# Fitting a helical minibinder to a thioredoxin-like surface

This site posed a problem of mixed chemistry. Exposed tyrosines and isoleucines offered nonpolar surface, but among them ran backbone groups that need hydrogen-bond partners when covered, and charged side chains lined the rim. The target was a thioredoxin-like fold domain-containing protein from a Flavobacteriales bacterium, and the binder had 89 residues. All structures and outcomes here were computed rather than measured, and real binding may differ.

Target: MRKSILLFSILIVSFTSFSQGSKQNRVNWISLERAQEYSKKYDQNILLFFYKPNCEYCDKMKKETISDPEVVNLINSNFLPVKINGYTKDTIVFNDKIFGNQQPVKDGSNWRHDFYFEYARYKNGIITPTFVVFNPNLEKVTQFTGYQPKIQFLRGIKRFIK

Starting binder: MLSEEEQRRERRREKARKLARALYQHPEGREDEEFEGWSEEEIIEQYANMLMQLLYDQDEQDLELYLNSFSAEIAQDLRQLARLLFQQQ

Predicted starting complex, target first:
């Protein structure tokens, strides 16, 4: 009887918590390491957000589209979301490959990470923000280059929900 | 009243939009999987956003790498227009 009451109470709490969407006011970013593990385990696509510091369109993307409750819910429910600073000096391990930040720097300014340079180019150009989708085999399946307005972004990423 | 910086930014945006319209006139600029379902105005504005970065926030080499990814006809047209627009800076 106590176990049945506890089980029923847990079910009620879980149901009420699930129905309260206000708890998902932002994308639940996870590490690239965890995303790779979970992608294979749960057969889920990775949605990787490349940004850089002092990037007006990256800031606009963060403030508008990926802060929109509908976008947040769709990303959190259907993707493994990862955020990567495209200019990081950290070592990145992806698909059993090691990526450093070894790109030559003209005039000693910013260095683009080799991982970013490998996966987020648009026609040989570098544009931020850029979203990249990887499947559970860690293969790039698409990208969304530049700032993405809500309607276009929702339409685009919905095509890659598993 | 727009500040001097805001006025300069608006002039830069209009230049980027002119290049974006020129790119859109070519089939290669319209026919991209990323733009499936996008209107003409949406595609032009997206190109303008990208070109704002390439023209004003990034190394000139990045703009050349981007332009070289298009056919020679498009790249030539865009380089010619960009040169004229930069002369107005």

Every edit was made in the binder, and each variant was compared with the incumbent, the best design up to that point.

## Glutamine 46 to glutamate

Given this edit, the model expected greatly diminished binding. Gln46, in the binder's third helix, had hydrogen-bonded to the backbone of target Thr145 and Tyr147, whereas the variant could not be placed reliably. Glutamate has a similar shape but lacks the amide donor, and its charge was probably costly to bury there.

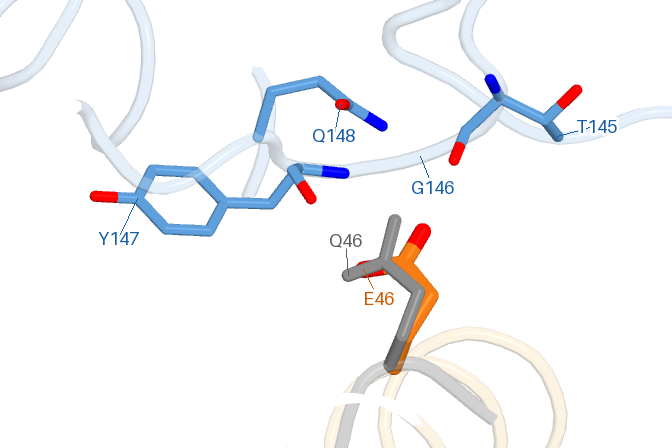
Glutamine 46 to glutamate, laid onto the earlier pose by target Thr145 to Gln148, with the old side chain gray, the new orange and the target blue. Here and below, any dashes link polar atoms that lie close in one sampled model; some don't hold up in repeat predictions, and the text doesn't count them.

## Phenylalanine 35 to aspartate, tyrosine 47 to valine, glutamine 53 to histidine, aspartate 62 to glutamate

Modelled with the target, this variant seemed a far weaker binder. His53 gave up glutamine's hydrogen bonds to target Thr128 for one to the Tyr147 backbone, and Glu62 exchanged a salt bridge with target Arg112 for a hydrogen bond to Tyr87. The replaced aromatics had only grazed target Tyr122. The binder shifted, and no single cause could be separated.

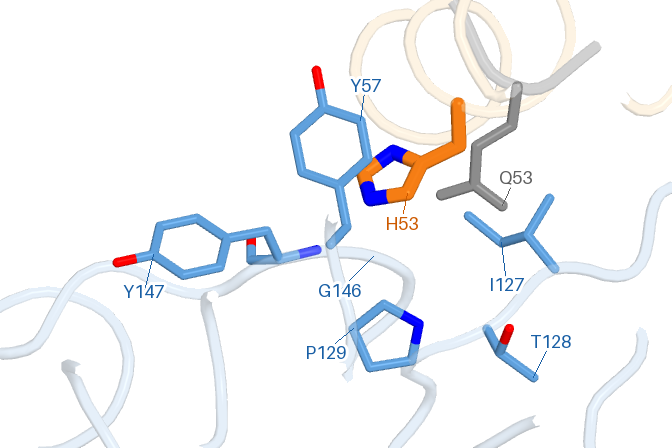
Glutamine 53 to histidine among target Tyr57, Ile127, Thr128 and Tyr147.

## Glutamine 46 to phenylalanine, leucine 54 to valine, aspartate 62 to glutamine, serine 69 to glutamine

Here the predicted association was far weaker than the incumbent's, with no dependable pose. The edits removed the binder's amide at the target backbone, shortened the side chain against target Ile127, neutralized the partner of target Arg112 and enlarged the residue beside target Lys123. Any of these could have contributed.

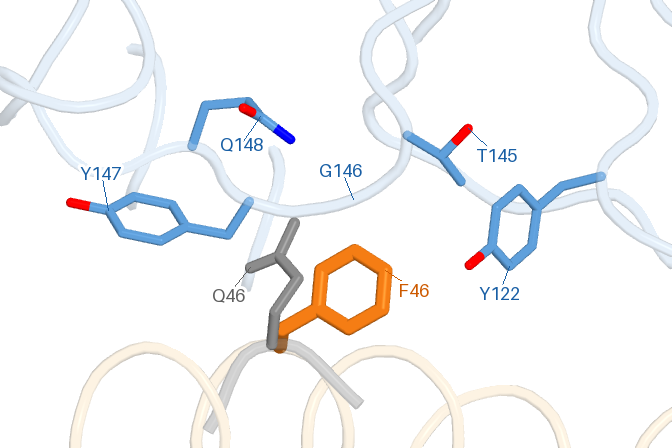
Glutamine 46 to phenylalanine near target Tyr122, Thr145 and Tyr147.

## Arginine 9 to leucine, glutamate 42 to tyrosine, leucine 54 to isoleucine, serine 69 to alanine

With these edits, the model expected binding to fall sharply and settled on no clear arrangement. Binder Arg9 had paired with target Glu56, Glu42 with target Gln152, and Leu54 and Ser69 had rested on target Ile127 and Lys123. Leu54 had again become β-branched, which suits a helix less well, though never in isolation.

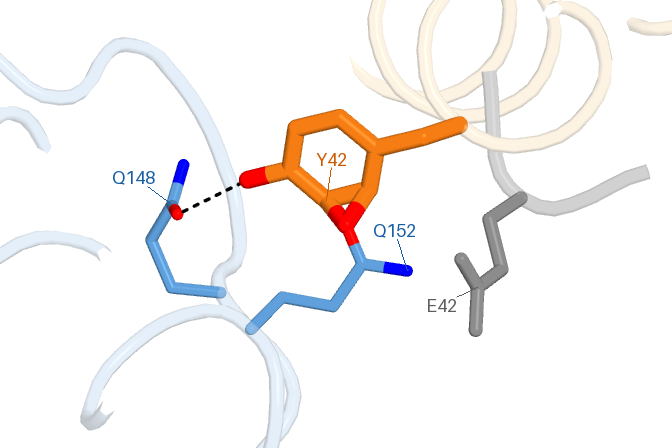
Glutamate 42 to tyrosine beside target Gln148 and Gln152.

## Arginine 9 to isoleucine, aspartate 32 to leucine, aspartate 57 to serine, tyrosine 66 to glutamate

This variant appeared much weaker in the model, and its position was uncertain. Binder Asp32 and Tyr66 had both engaged target Tyr122, by hydrogen bonding and packing respectively, while Asp57 had only brushed target Lys52. Replacing a ring with a charge may have hurt, alongside losing Arg9's salt bridge.

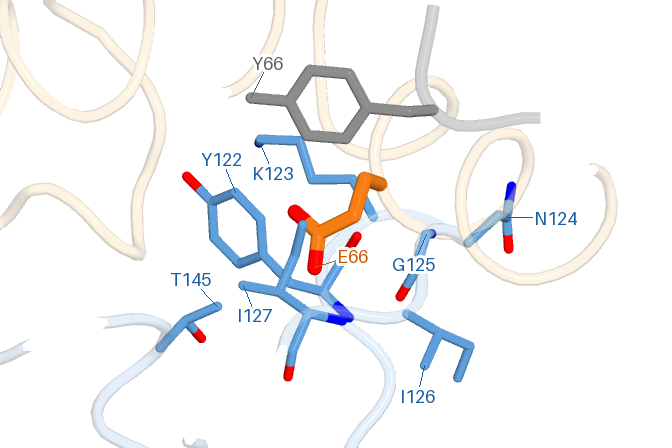
Tyrosine 66 to glutamate, laid onto the earlier pose beside target Tyr122 to Ile127.

## Arginine 9 to histidine, tryptophan 38 to histidine, asparagine 49 to tryptophan, leucine 65 to tyrosine

Predicted binding was about as strong as the incumbent's, which stayed. Binder Trp49 spread across target Tyr57, Lys60, Tyr147 and Pro149, where asparagine had engaged only Tyr57. His9 hydrogen-bonded to target Glu56, His38 lost tryptophan's contact with target Gln152, and Tyr65 remained marginal. Gains and losses may have cancelled.

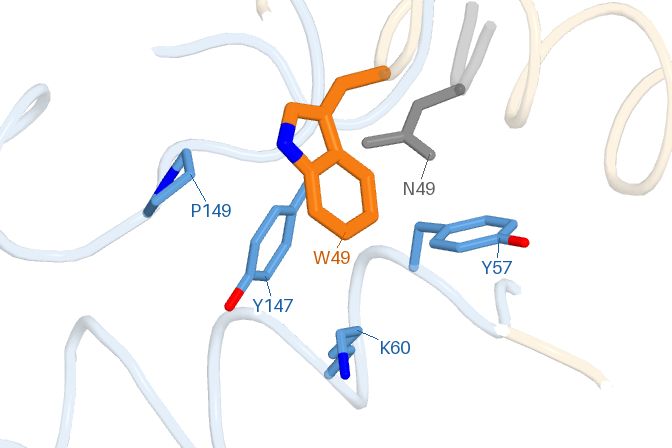
Asparagine 49 to tryptophan with target Tyr57, Lys60, Tyr147 and Pro149.

## Arginine 9 to phenylalanine, leucine 65 to alanine, tyrosine 66 to phenylalanine, alanine 72 to proline

Given these edits, the model expected improved binding, and all four were carried forward. In the binder's first helix, Phe9 traded the salt bridge for packing on target Tyr57. In the fourth, Ala65 settled against target Asn124, Phe66 lay on target Tyr122 and Lys123, and Asp62 gained a backbone hydrogen bond to target Ile126. Pro72 made no lasting contact. A closer fit to this target loop was plausible, but the credit was shared.

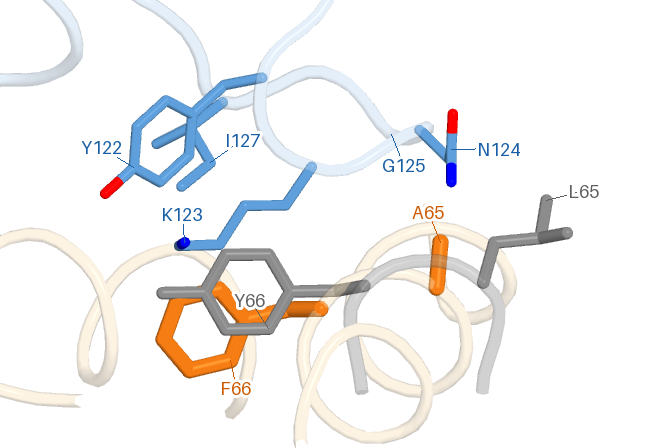
Tyrosine 66 to phenylalanine and leucine 65 to alanine along target Tyr122 to Gly125.

## Phenylalanine 35 to glutamine, glutamate 42 to asparagine, glutamine 61 to arginine, phenylalanine 70 to isoleucine

The modelled variant looked a far weaker binder and lacked a trustworthy pose. Binder Glu42 had engaged target Gln152 and Arg155, Phe70 had packed on target Lys123, and Phe35 had skimmed target Tyr122. Arg61 put positive charge where glutamine had neared target Arg112, so repulsion was one possible cause.

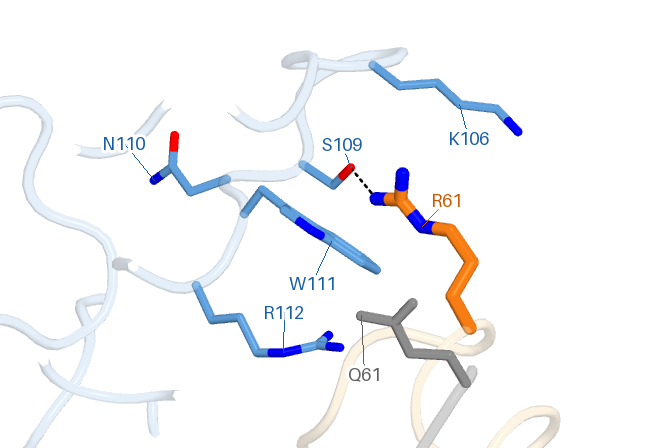
Glutamine 61 to arginine near target Lys106, Trp111 and Arg112.

## Glutamate 34 to alanine, glutamine 46 to leucine, tyrosine 47 to phenylalanine, aspartate 62 to glycine

Predicted binding roughly matched the incumbent's, and the edits were not kept. Binder Ala34 lost the hydrogen bonds to target Thr145, Gly62 lost target Arg112 and Ile126, and Phe47 made no steady contact. Leu46 packed on target Tyr122 and Thr145, while a shift let binder Arg12 pair with target Glu56. These gains perhaps compensated, so the original polar contacts were not indispensable.

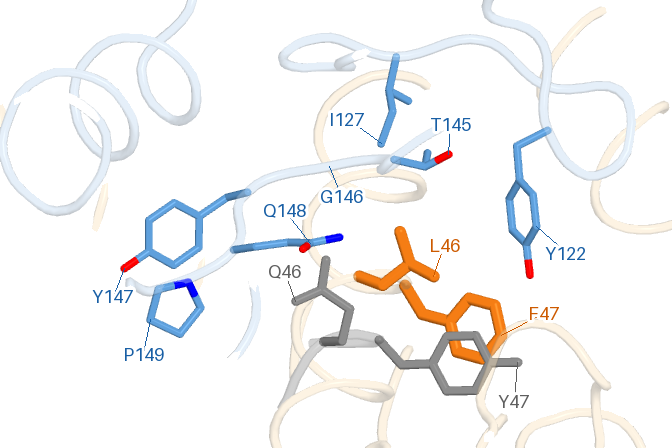
Glutamine 46 to leucine and tyrosine 47 to phenylalanine near target Tyr122, Ile127 and Thr145.

## Glutamate 34 to arginine

For this edit, the model expected diminished binding. The binder's loop residue still packed on target Tyr122, but lost its hydrogen bonds to target Thr145 and brought positive charge close to target Lys123. Since alanine had been tolerated in combination, repulsion seemed the likelier explanation.

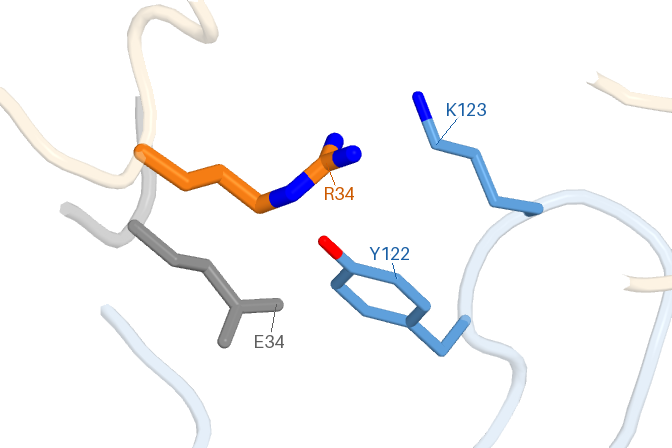
Glutamate 34 to arginine by target Tyr122 and Lys123, with the old binder laid onto the new pose.

## Glutamate 34 to asparagine, glutamate 36 to aspartate, aspartate 62 to glutamate, phenylalanine 70 to isoleucine

In the modelled complex, this variant seemed much weaker. Binder Glu62 preserved the contacts with target Arg112 and Ile126, Ile70 still met target Lys123, and Asp36 stayed peripheral. Asn34 disengaged, and the shifted binder lost contacts with target Gln152. Similar losses had been tolerated before, so they did not explain so large a drop.

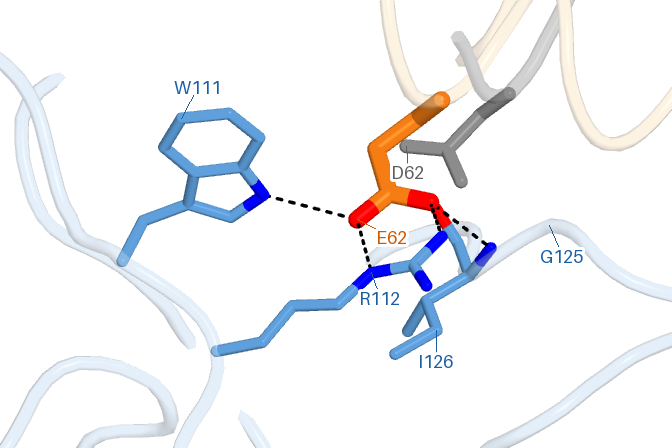
Aspartate 62 to glutamate near target Arg112, Gly125 and Ile126.

## Asparagine 49 to glycine

The predicted association was weaker than the incumbent's. Binder Asn49 had packed on target Tyr57, whereas glycine only grazed target Thr145 to Tyr147. The pose moved, and binder Glu34 lost its hydrogen bonds to Thr145. Removing the side chain probably cost both packing and stability in the third helix.

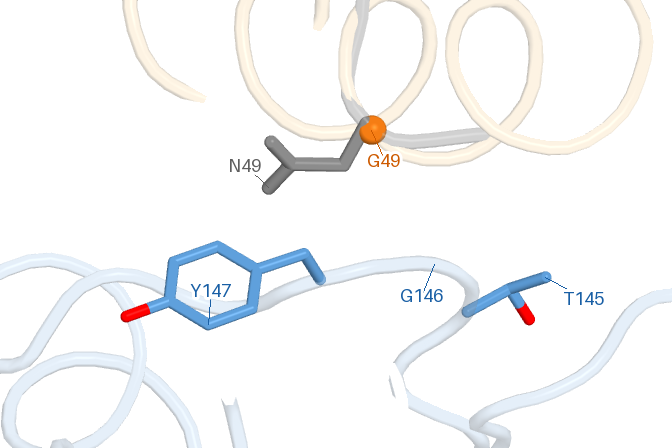
Asparagine 49 to glycine by target Thr145 to Tyr147, with the old binder laid onto the new pose.

## Glutamine 53 to serine

Given serine here, the model expected improved binding, and the edit was kept. Binder Ser53 retained the hydrogen bond to the target Thr128 backbone while giving up packing on Tyr57 and Ile127. Binder Arg8 and Arg12 gained salt bridges to target Glu56. The short polar side chain probably let the binder seat better.

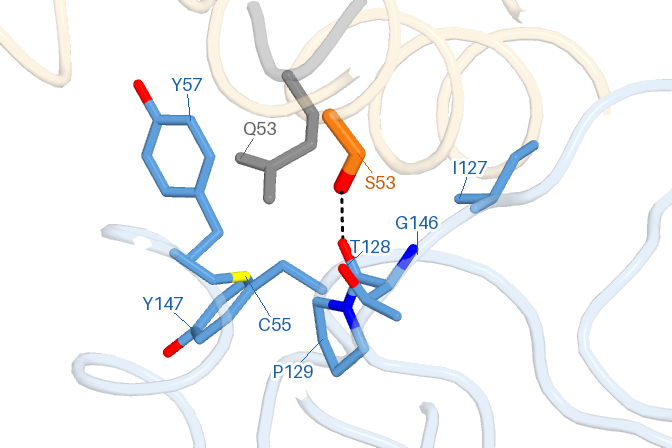
Glutamine 53 to serine among target Tyr57, Ile127, Thr128 and Tyr147.

## Glutamine 58 to glycine, glutamine 61 to glutamate, leucine 84 to arginine, phenylalanine 86 to leucine

This variant seemed a stronger binder in the model and became the incumbent. Binder Gly58 surrendered contacts with target Ile127 and Thr128, Glu61 only skimmed target Arg112, and positions 84 and 86 stayed off the interface. However, Ser53 and the backbone of Asn49 gained hydrogen bonds to the target Tyr147 backbone. The benefit may have been indirect, perhaps through a more accommodating binder loop.

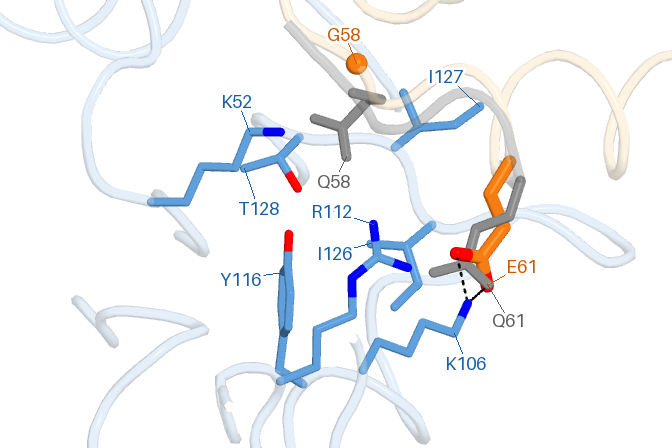
Glutamine 58 to glycine and glutamine 61 to glutamate near target Lys52, Arg112 and Thr128.

## Phenylalanine 9 to tryptophan, tyrosine 47 to valine, serine 53 to isoleucine, aspartate 57 to leucine

Predicted binding fell far below the incumbent's. Binder Ser53 had hydrogen-bonded to the backbone of target Thr128 and Tyr147, and Asp57 to that of target Glu56 and Tyr57. Their replacements offered only packing, probably leaving those groups unsatisfied. In the shifted pose, Trp9 and Val47 made no steady contact, and the salt bridges to target Glu56 disappeared.

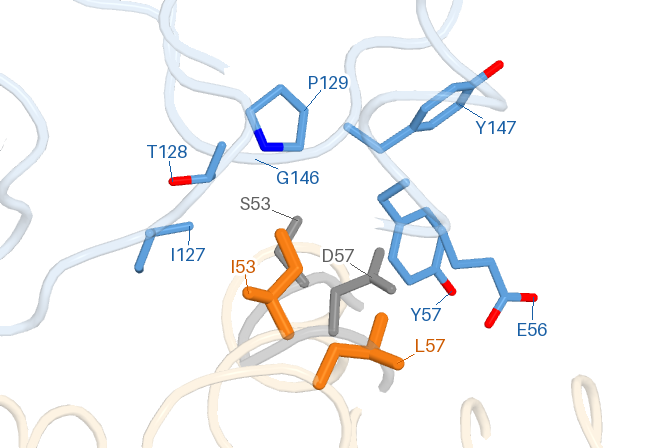
Aspartate 57 to leucine and serine 53 to isoleucine near target Glu56, Tyr57, Thr128 and Tyr147.

## Arginine 13 to valine

With this edit, the model expected diminished binding. Binder Arg13 had only brushed target Tyr147, Pro149 and Gln152, and valine made no steady contact. So small a loss explained little, although valine may have destabilized the first helix.

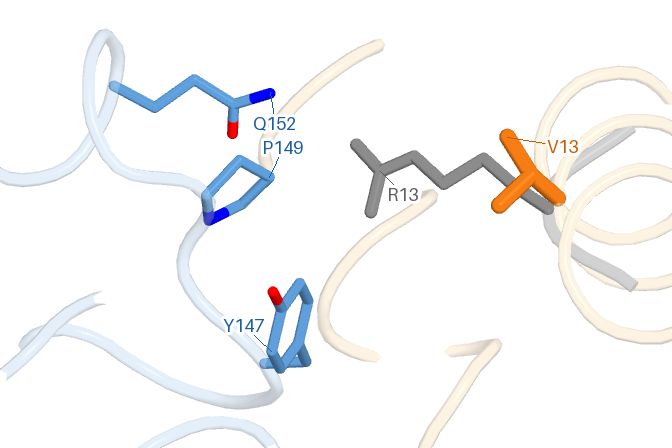
Arginine 13 to valine near target Tyr147, Pro149 and Gln152.

## Phenylalanine 70 to tyrosine

As modelled, this variant seemed about equal as a binder, and the incumbent stayed. Binder Phe70 no longer touched the target steadily, while tyrosine packed on target Lys123. Contact with a flexible lysine at the rim apparently added little.

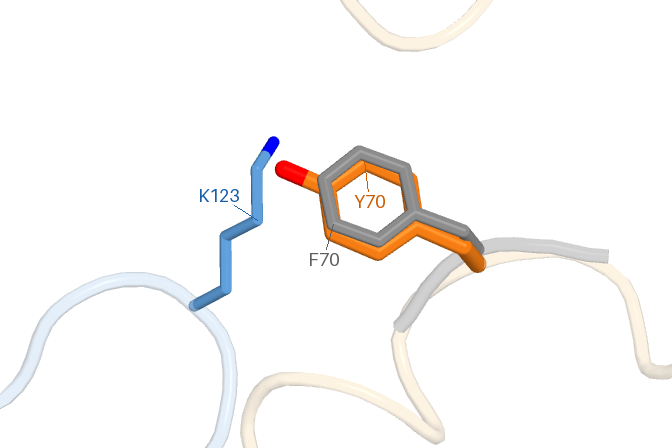
Phenylalanine 70 to tyrosine beside target Lys123.

## Glutamine 46 to tyrosine, asparagine 49 to valine, glutamate 61 to proline, serine 69 to glutamate

The predicted association was far weaker than the incumbent's. Binder Tyr46 swapped the backbone hydrogen bond to target Thr145 for packing on Tyr122, and Val49 kept packing on target Tyr147 but lost its hydrogen bonds. Glu69 gained one to target Asn124, while Pro61 stayed marginal. Lost polar pairing and poorer helix formers were both plausible causes.

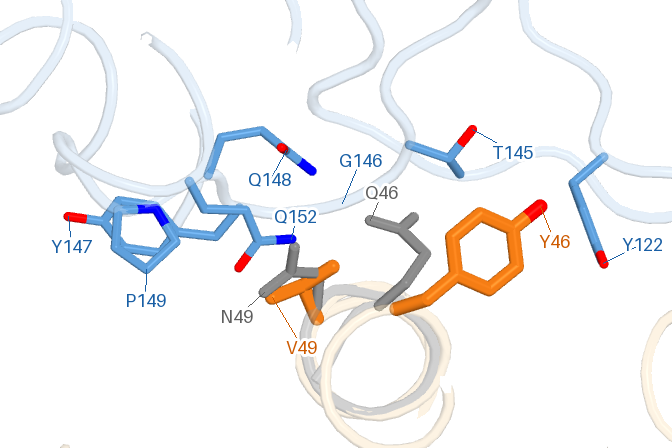
Asparagine 49 to valine and glutamine 46 to tyrosine near target Tyr122, Thr145, Tyr147 and Gln152.

## The resulting design and what the site favors

The best design was the variant that introduced Gly58, Glu61, Arg84 and Leu86, on top of Phe9, Ala65, Phe66, Pro72 and Ser53. Its interface was confidently modelled, and its predicted binding was far better than the starting binder's.

Final binder: MLSEEEQRFERRREKARKLARALYQHPEGREDEEFEGWSEEEIIEQYANMLMSLLYDGDEEDLEAFLNSFSPEIAQDLRQLARRLLQQQ

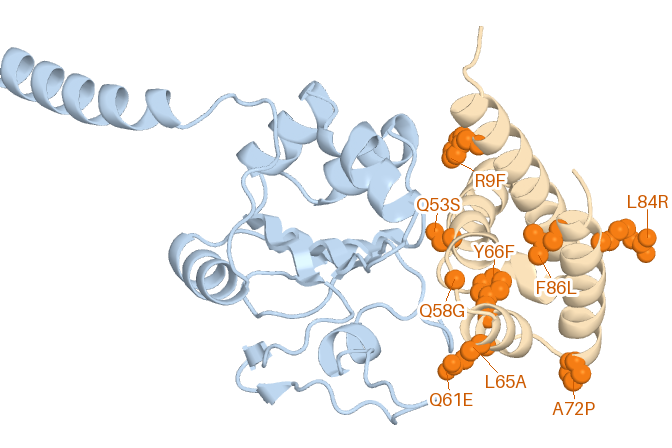
The whole final complex, target pale blue and binder pale orange, with side chains that differ from the start as orange spheres.

The predictions favored a third helix that satisfied the target's exposed backbone. That meant a small polar residue at binder position 53 for target Thr128 and Tyr147, glutamine at 46 for Thr145, asparagine at 49 for Tyr147 and Gln152, and aspartate at 57 for the Glu56 and Tyr57 backbone. Leucine at 46 and tryptophan at 49 were tolerated in combinations.

Around this, they favored nonpolar packing, with binder Phe9, Met52 and Tyr56 on target Tyr57, Met50 and Leu54 on target Ile127, and Phe66 on target Tyr122. Complementary charges completed the rim: binder Arg8 and Arg12 for target Glu56, Asp59 and Asp62 for target Arg112, and Asp32 for target Lys123.

Single edits argued against negative charge at binder position 46, positive charge at 34, glycine at 49 and valine at 13. Combined edits suggested, less firmly, avoiding aromatic rings at 46, bulky residues at 53 and β-branched ones at 54.